# A nanobody against a BclA C-terminal domain-containing protein

The nanobody covered a patch of strands and adjoining loops on its target, a BclA C-terminal domain-containing protein from Oscillospiraceae. That surface mixed nonpolar valine, isoleucine and proline with polar asparagine, serine and glutamate.

Target sequence: MEFDRNALSYGTDISHTAGSSDFTINQPGVYSVQFHGVLSPADSDSFPANIVTSLESDGSIVPGASVPYNFQSAGDSTPQSFSVPLVVSKAPTTLQVVPTGSGYQASAIALDITRLGDIPT

Starting nanobody: QVQLVESGGGLVQPGGSLRLSCVDSRSLEGRVIMNWYRQAPGKERELVAALYIEHEPDYADSVKGRFTISRDNAKNTVYLQMRDLKPEDTAVYYCNLYGSRRYRDAPWGQGTQVTVSS

All structures and binding outcomes here were computed, not measured. Numbering runs sequentially along each chain rather than following an antibody scheme. Each mutant was made from, and compared with, the baseline, meaning the best nanobody so far.

## The CDR loops across the target's surface

The first mutant changed tyrosine 52 to leucine, glutamate 54 to proline, tyrosine 98 to phenylalanine and serine 100 to arginine. Tyr52 had hydrogen-bonded to target Asn50 and rested against Val52 and Pro68, while Glu54 had met the target loop at Pro63 and Gly64. The other two had only grazed the target. The predicted effect on binding was strongly unfavorable. No reliable bound arrangement emerged, so the damage could not be traced.

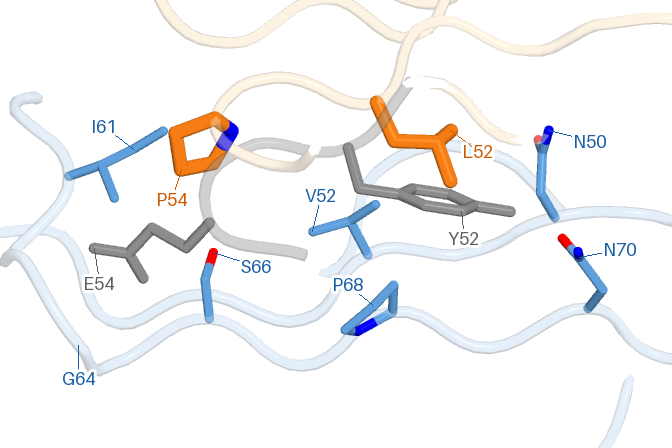
Tyrosine 52 to leucine and glutamate 54 to proline near target Asn50, Gly64 and Pro68, with old side chains gray, new ones orange and target residues blue. Here and below, any dashes link polar atoms that lie close in one sampled model; only those that persist from model to model count as bonds in the text.

Next came glycine 30 to valine, histidine 55 to phenylalanine, serine 100 to aspartate and arginine 101 to glutamine. His55 had touched target Ser66 and Pro68, hydrogen-bonding to the Ser66 backbone. Ser100 and Arg101 had brushed target Glu56 and Gln96 respectively, and Gly30 had lacked a lasting partner. Against the baseline, predicted binding was judged worse. Gln101 gained hydrogen bonds to target Glu56 and Gln96, while Phe55 kept the packing but lost the backbone bond. That loss may have mattered, though it was not isolated.

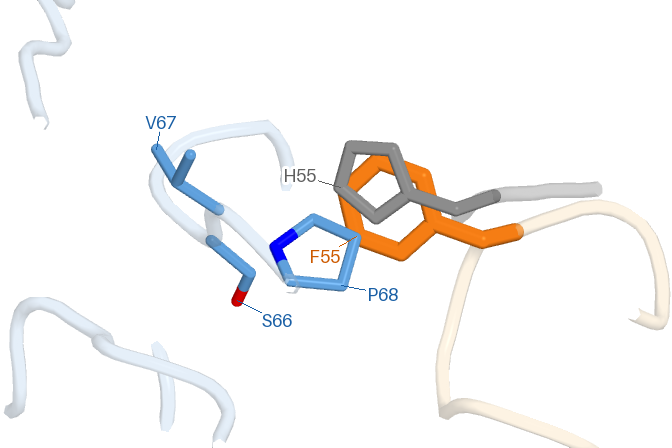
Histidine 55 to phenylalanine beside target Ser66, Val67 and Pro68.

In CDR3, arginine 101 to threonine alone replaced the long side chain that had skimmed target Gln96. I'd call this a predicted winner for binding, and it became the baseline. Thr101 hydrogen-bonded to target Glu56 through both backbone and side chain. Its neighbors Ser100 and Arg102 gained bonds to the backbone of target Gly59, and Ser100 settled against target Ile61. A short side chain whose hydroxyl suits a carboxylate probably let the loop sit closer.

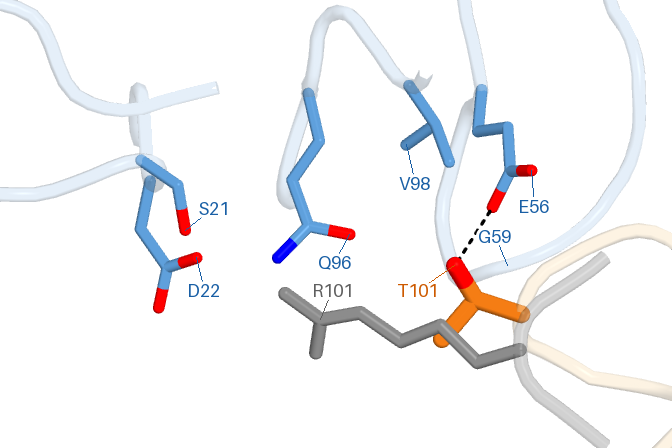
Arginine 101 to threonine among target Glu56, Gly59, Gln96 and Val98.

Another mutant combined valine 32 to leucine, tyrosine 52 to arginine, glutamate 54 to leucine and glycine 99 to glutamate. Val32 had lain against target Val52, Ile61 and Thr100, the last of which Gly99 had grazed. Tyr52 and Glu54 had bonded to target Asn50 and Gly64 respectively. With these mutations, the modelled complex seemed far more loosely bound. The nanobody could not be placed with confidence, leaving no contacts to explain why.

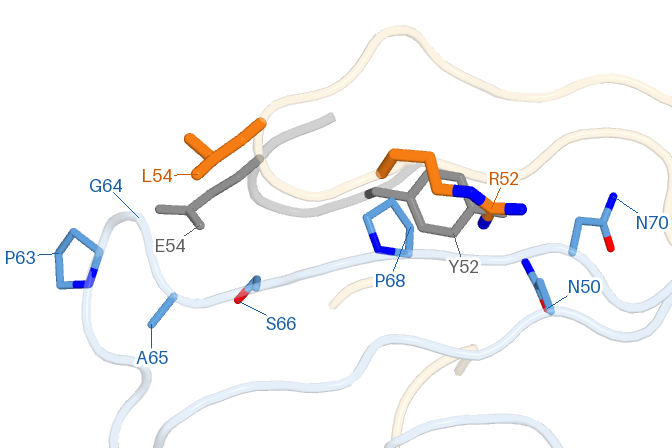
Glutamate 54 to leucine and tyrosine 52 to arginine, laid onto the earlier pose near target Asn50, Pro63, Gly64 and Pro68.

## CDR3 and the margins of the interface

Serine 100 to proline altered a residue that had bonded to the backbone of target Gly59 and leaned on Ile61. The mutant was predicted to bind no differently and was not kept. Proline lost the bond but retained the packing, and binder Ile33 gained contact with target Thr100. The serine hydroxyl therefore looked dispensable.

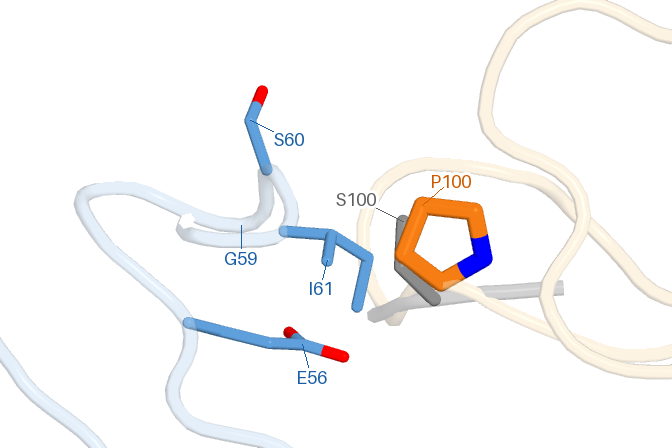
Serine 100 to proline beside target Gly59, Ser60 and Ile61.

Arginine 104 to glycine removed a CDR3 side chain that had made no persistent contact with the target. The computed effect was favorable for binding, and the mutation was carried forward. Gly104 also stayed clear, but binder Tyr98 now rested on target Thr100. Glycine's flexibility may have helped the loop settle, an indirect effect that the contacts could only suggest.

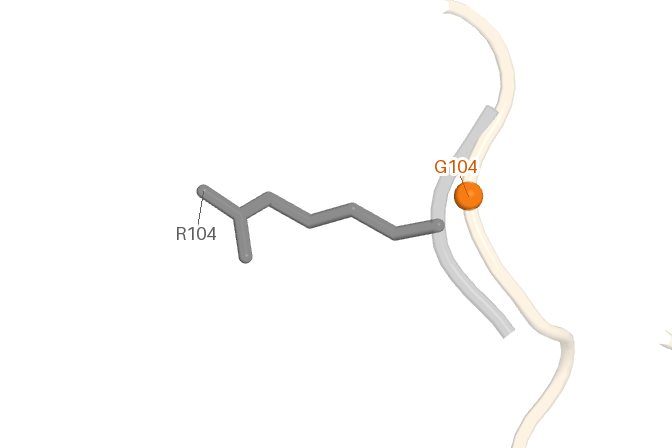
Arginine 104 to glycine, with no target residue near enough to draw.

Arginine 31 to isoleucine, methionine 34 to leucine, aspartate 58 to glutamate and alanine 106 to serine came together. Only Asp58 had engaged the target, hydrogen-bonding to its Asn70. Compared with the baseline, modelled binding was judged better, and all four were kept. Glu58 merely brushed target Asn70, the others remained out of regular contact, and binder Leu47 lost its packing against target Asn50. These contacts did not explain the gain, and no single mutation could be credited.

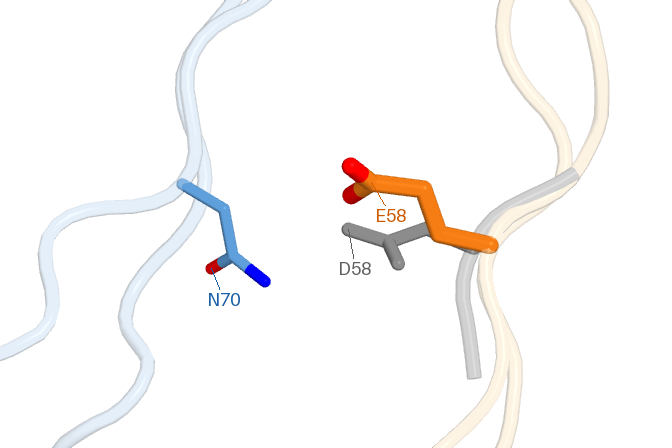
Aspartate 58 to glutamate next to target Asn70.

## Around target Asn50, Val52 and Thr100

In CDR2, tyrosine 52 to methionine replaced the residue that had hydrogen-bonded to target Asn50 while lying across Asn50, Val52 and Pro68. I'd count this a loser for predicted binding. Methionine touched the same residues without the bond. Binder Glu54 also lost contact with target Pro63, although Glu58 gained a bond to target Asn70. Nonpolar packing alone was apparently not enough.

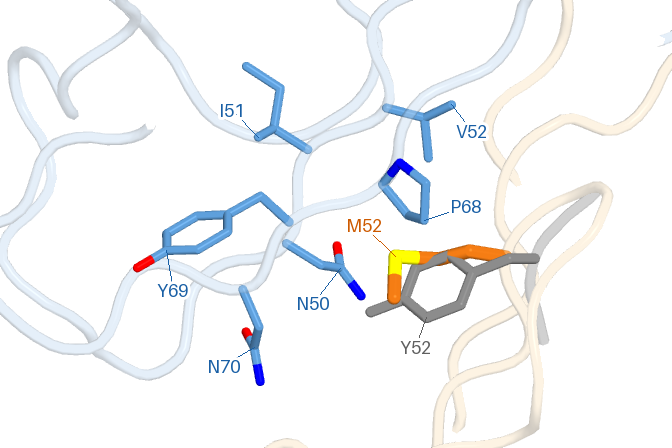
Tyrosine 52 to methionine over target Asn50, Val52 and Pro68.

Tyrosine 52 to phenylalanine removed only the hydroxyl, the group that had bonded to target Asn50. With this mutation, the computed complex seemed more loosely bound. The ring still covered target Asn50, Val52 and Pro68, and binder Glu58 again bonded to target Asn70. Because the packing survived in both single mutants, the missing hydrogen bond was the likeliest shared cause.

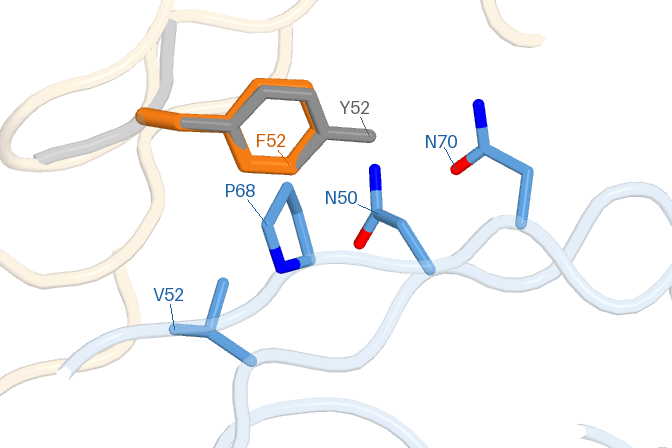
Tyrosine 52 to phenylalanine near target Asn50, Val52, Pro68 and Asn70.

Tyrosine 98 to phenylalanine made the same chemical change in CDR3, where the ring had lain on target Thr100 and Gly101. The nanobody was expected to bind about as well, and the baseline stood. Phe98 preserved that packing, and binder Arg102 gained a bond to target Ser60. Unlike the hydroxyl of Tyr52, this one had no bonding partner on the target, which probably made it expendable.

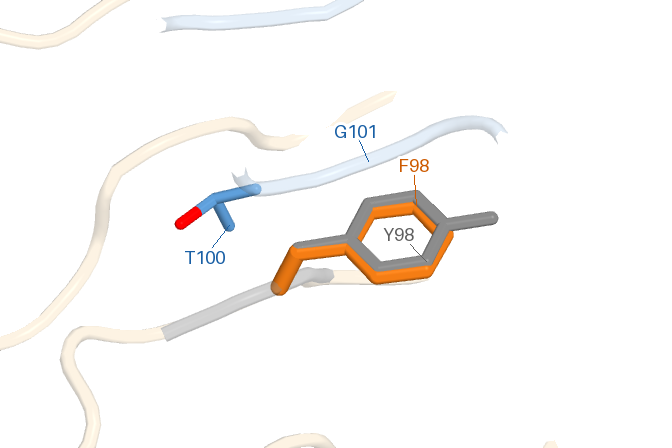
Tyrosine 98 to phenylalanine against target Thr100 and Gly101.

Isoleucine 33 to valine trimmed a carbon from a CDR1 side chain that had spanned target Asn50, Ile51 and Val52. The effect on predicted binding was unfavorable. Val33 reached only target Val52, although binder Leu47 regained contact with target Asn50. Isoleucine's extra length seemed useful for covering this strand.

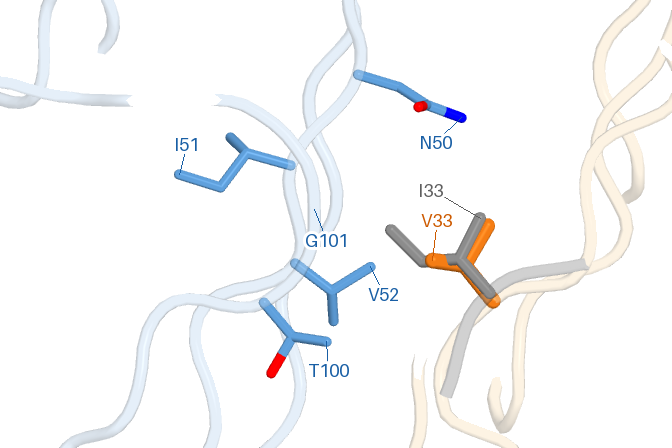
Isoleucine 33 to valine beside target Asn50, Ile51 and Val52.

The next mutant carried isoleucine 33 to methionine, alanine 50 to valine, tyrosine 52 to glycine and glutamate 58 to aspartate. Ile33 and Tyr52 had both covered target Asn50 and Val52, while Ala50 and Glu58 had just reached target Asn50 and Asn70 respectively. Its predicted binding was judged far worse than the baseline's. Met33 and Val50 pressed against target Asn50, and Asp58 bonded to target Asn70, but Gly52 scarcely met the surface. Binder Asn35 lost its bond to target Asn50, and Ile53 and Glu54 lost packing. Removing the tyrosine plausibly contributed, though the other mutations could share the blame.

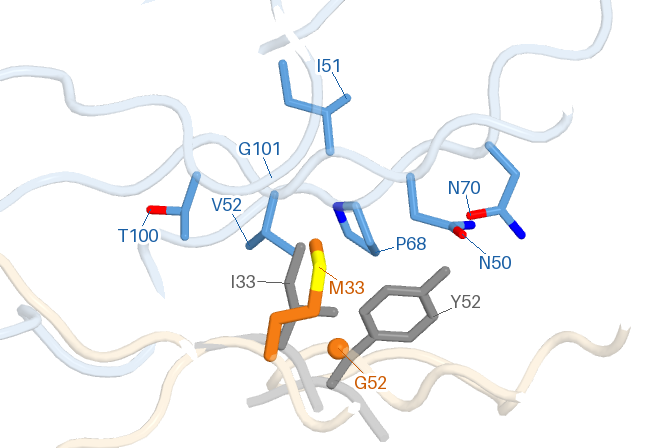
Isoleucine 33 to methionine and tyrosine 52 to glycine around target Asn50, Val52, Pro68 and Gly101.

Valine 32 to leucine, now alone, enlarged the CDR1 residue nestled among target Val52, Ile61 and Thr100. I'd call it a predicted loss for binding. Leu32 kept target Ile61 and Thr100 but gave up Val52. Leucine branches farther from the backbone than valine, so shape probably mattered more than added nonpolar surface.

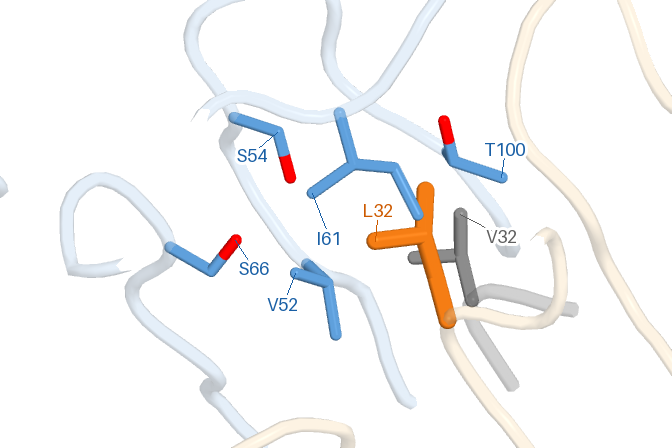
Valine 32 to leucine among target Val52, Ile61 and Thr100.

Isoleucine 33 to tyrosine was combined with glutamate 54 to glutamine, glutamate 58 to glutamine and tyrosine 98 to asparagine. In that order, the old residues had met the target at Asn50 through Val52, at Pro63 and Gly64, faintly at Asn70, and at Thr100 and Gly101. The modelled complex seemed much more loosely bound. No dependable pose was found, so crowding by the bulky Tyr33 remained only a guess.

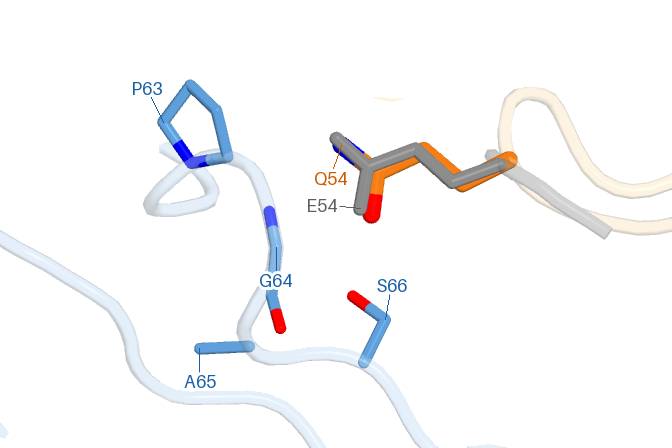
Glutamate 54 to glutamine, laid onto the earlier pose beside target Pro63 through Ser66.

## Facing target Glu56, Gly101 and Asn50

Threonine 101 to arginine restored the original residue where threonine had bonded to target Glu56 through backbone and side chain. This was predicted to make the nanobody bind worse. Arg101 kept the backbone bond and lay against target Glu56 and Val98, but the side-chain bond vanished. An opposite charge apparently did not make up for a well-placed hydroxyl.

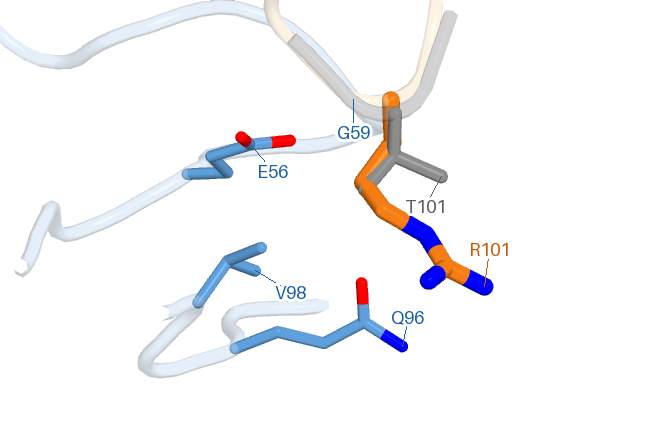
Threonine 101 to arginine near target Glu56, Gly59 and Val98.

Tyrosine 98 to histidine put a smaller, more polar ring where tyrosine had covered target Thr100 and Gly101. The computed effect on binding was neutral, and the baseline stayed. His98 retained only the contact with target Gly101, suggesting that this position tolerated different aromatic rings.

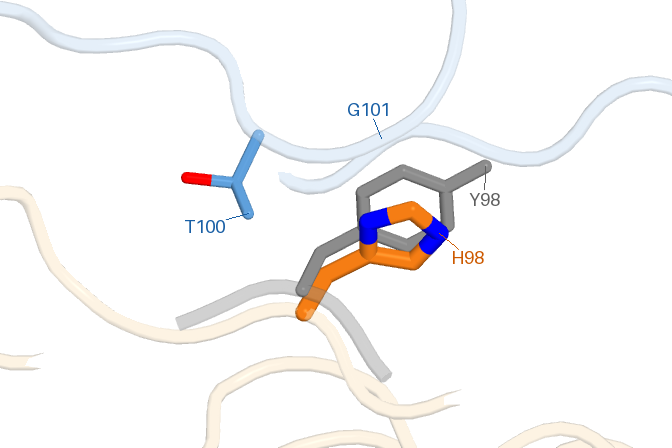
Tyrosine 98 to histidine beside target Thr100 and Gly101.

Asparagine 35 to leucine exchanged a CDR1 amide, which had hydrogen-bonded to target Asn50, for a nonpolar group of similar size. Against the baseline, predicted binding was judged far worse. Leu35 made only glancing contact with target Asn50. Leucine's side chain cannot hydrogen-bond, so it probably left the target's amide short of a partner.

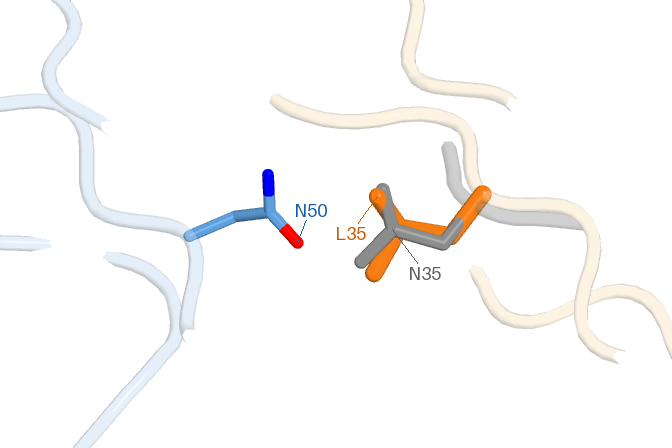
Asparagine 35 to leucine facing target Asn50.

## The whole interface

The best design carried arginine 101 to threonine, arginine 104 to glycine, and the jointly introduced Ile31, Leu34, Glu58 and Ser106. It was predicted to bind far better than the starting nanobody, with a confidently modelled interface.

Final nanobody: QVQLVESGGGLVQPGGSLRLSCVDSRSLEGIVILNWYRQAPGKERELVAALYIEHEPEYADSVKGRFTISRDNAKNTVYLQMRDLKPEDTAVYYCNLYGSTRYGDSPWGQGTQVTVSS

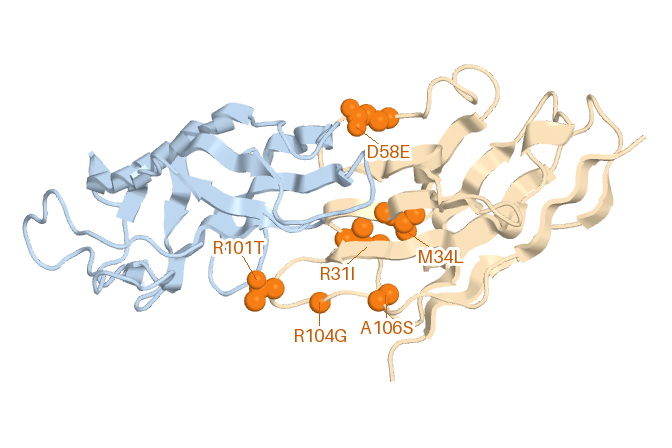
The final complex, with the target pale blue, the nanobody pale orange and side chains that differ from the start as orange spheres.

The predictions favored a binder that gave target Asn50 hydrogen-bonding partners, namely the amide of Asn35 and the hydroxyl of Tyr52. Nearby, they favored the close nonpolar fit of binder Val32 and Ile33 against target Val52. In CDR3 they preferred threonine to arginine at 101, facing target Glu56, and glycine to arginine at 104, while accepting several aromatic rings at 98 and proline at 100. Binder Glu54, His55 and Arg102 bonded to the target's backbone, though none was tested alone. The changes to avoid, by these predictions, were removing polar groups around target Asn50, enlarging Val32 to leucine and shortening Ile33.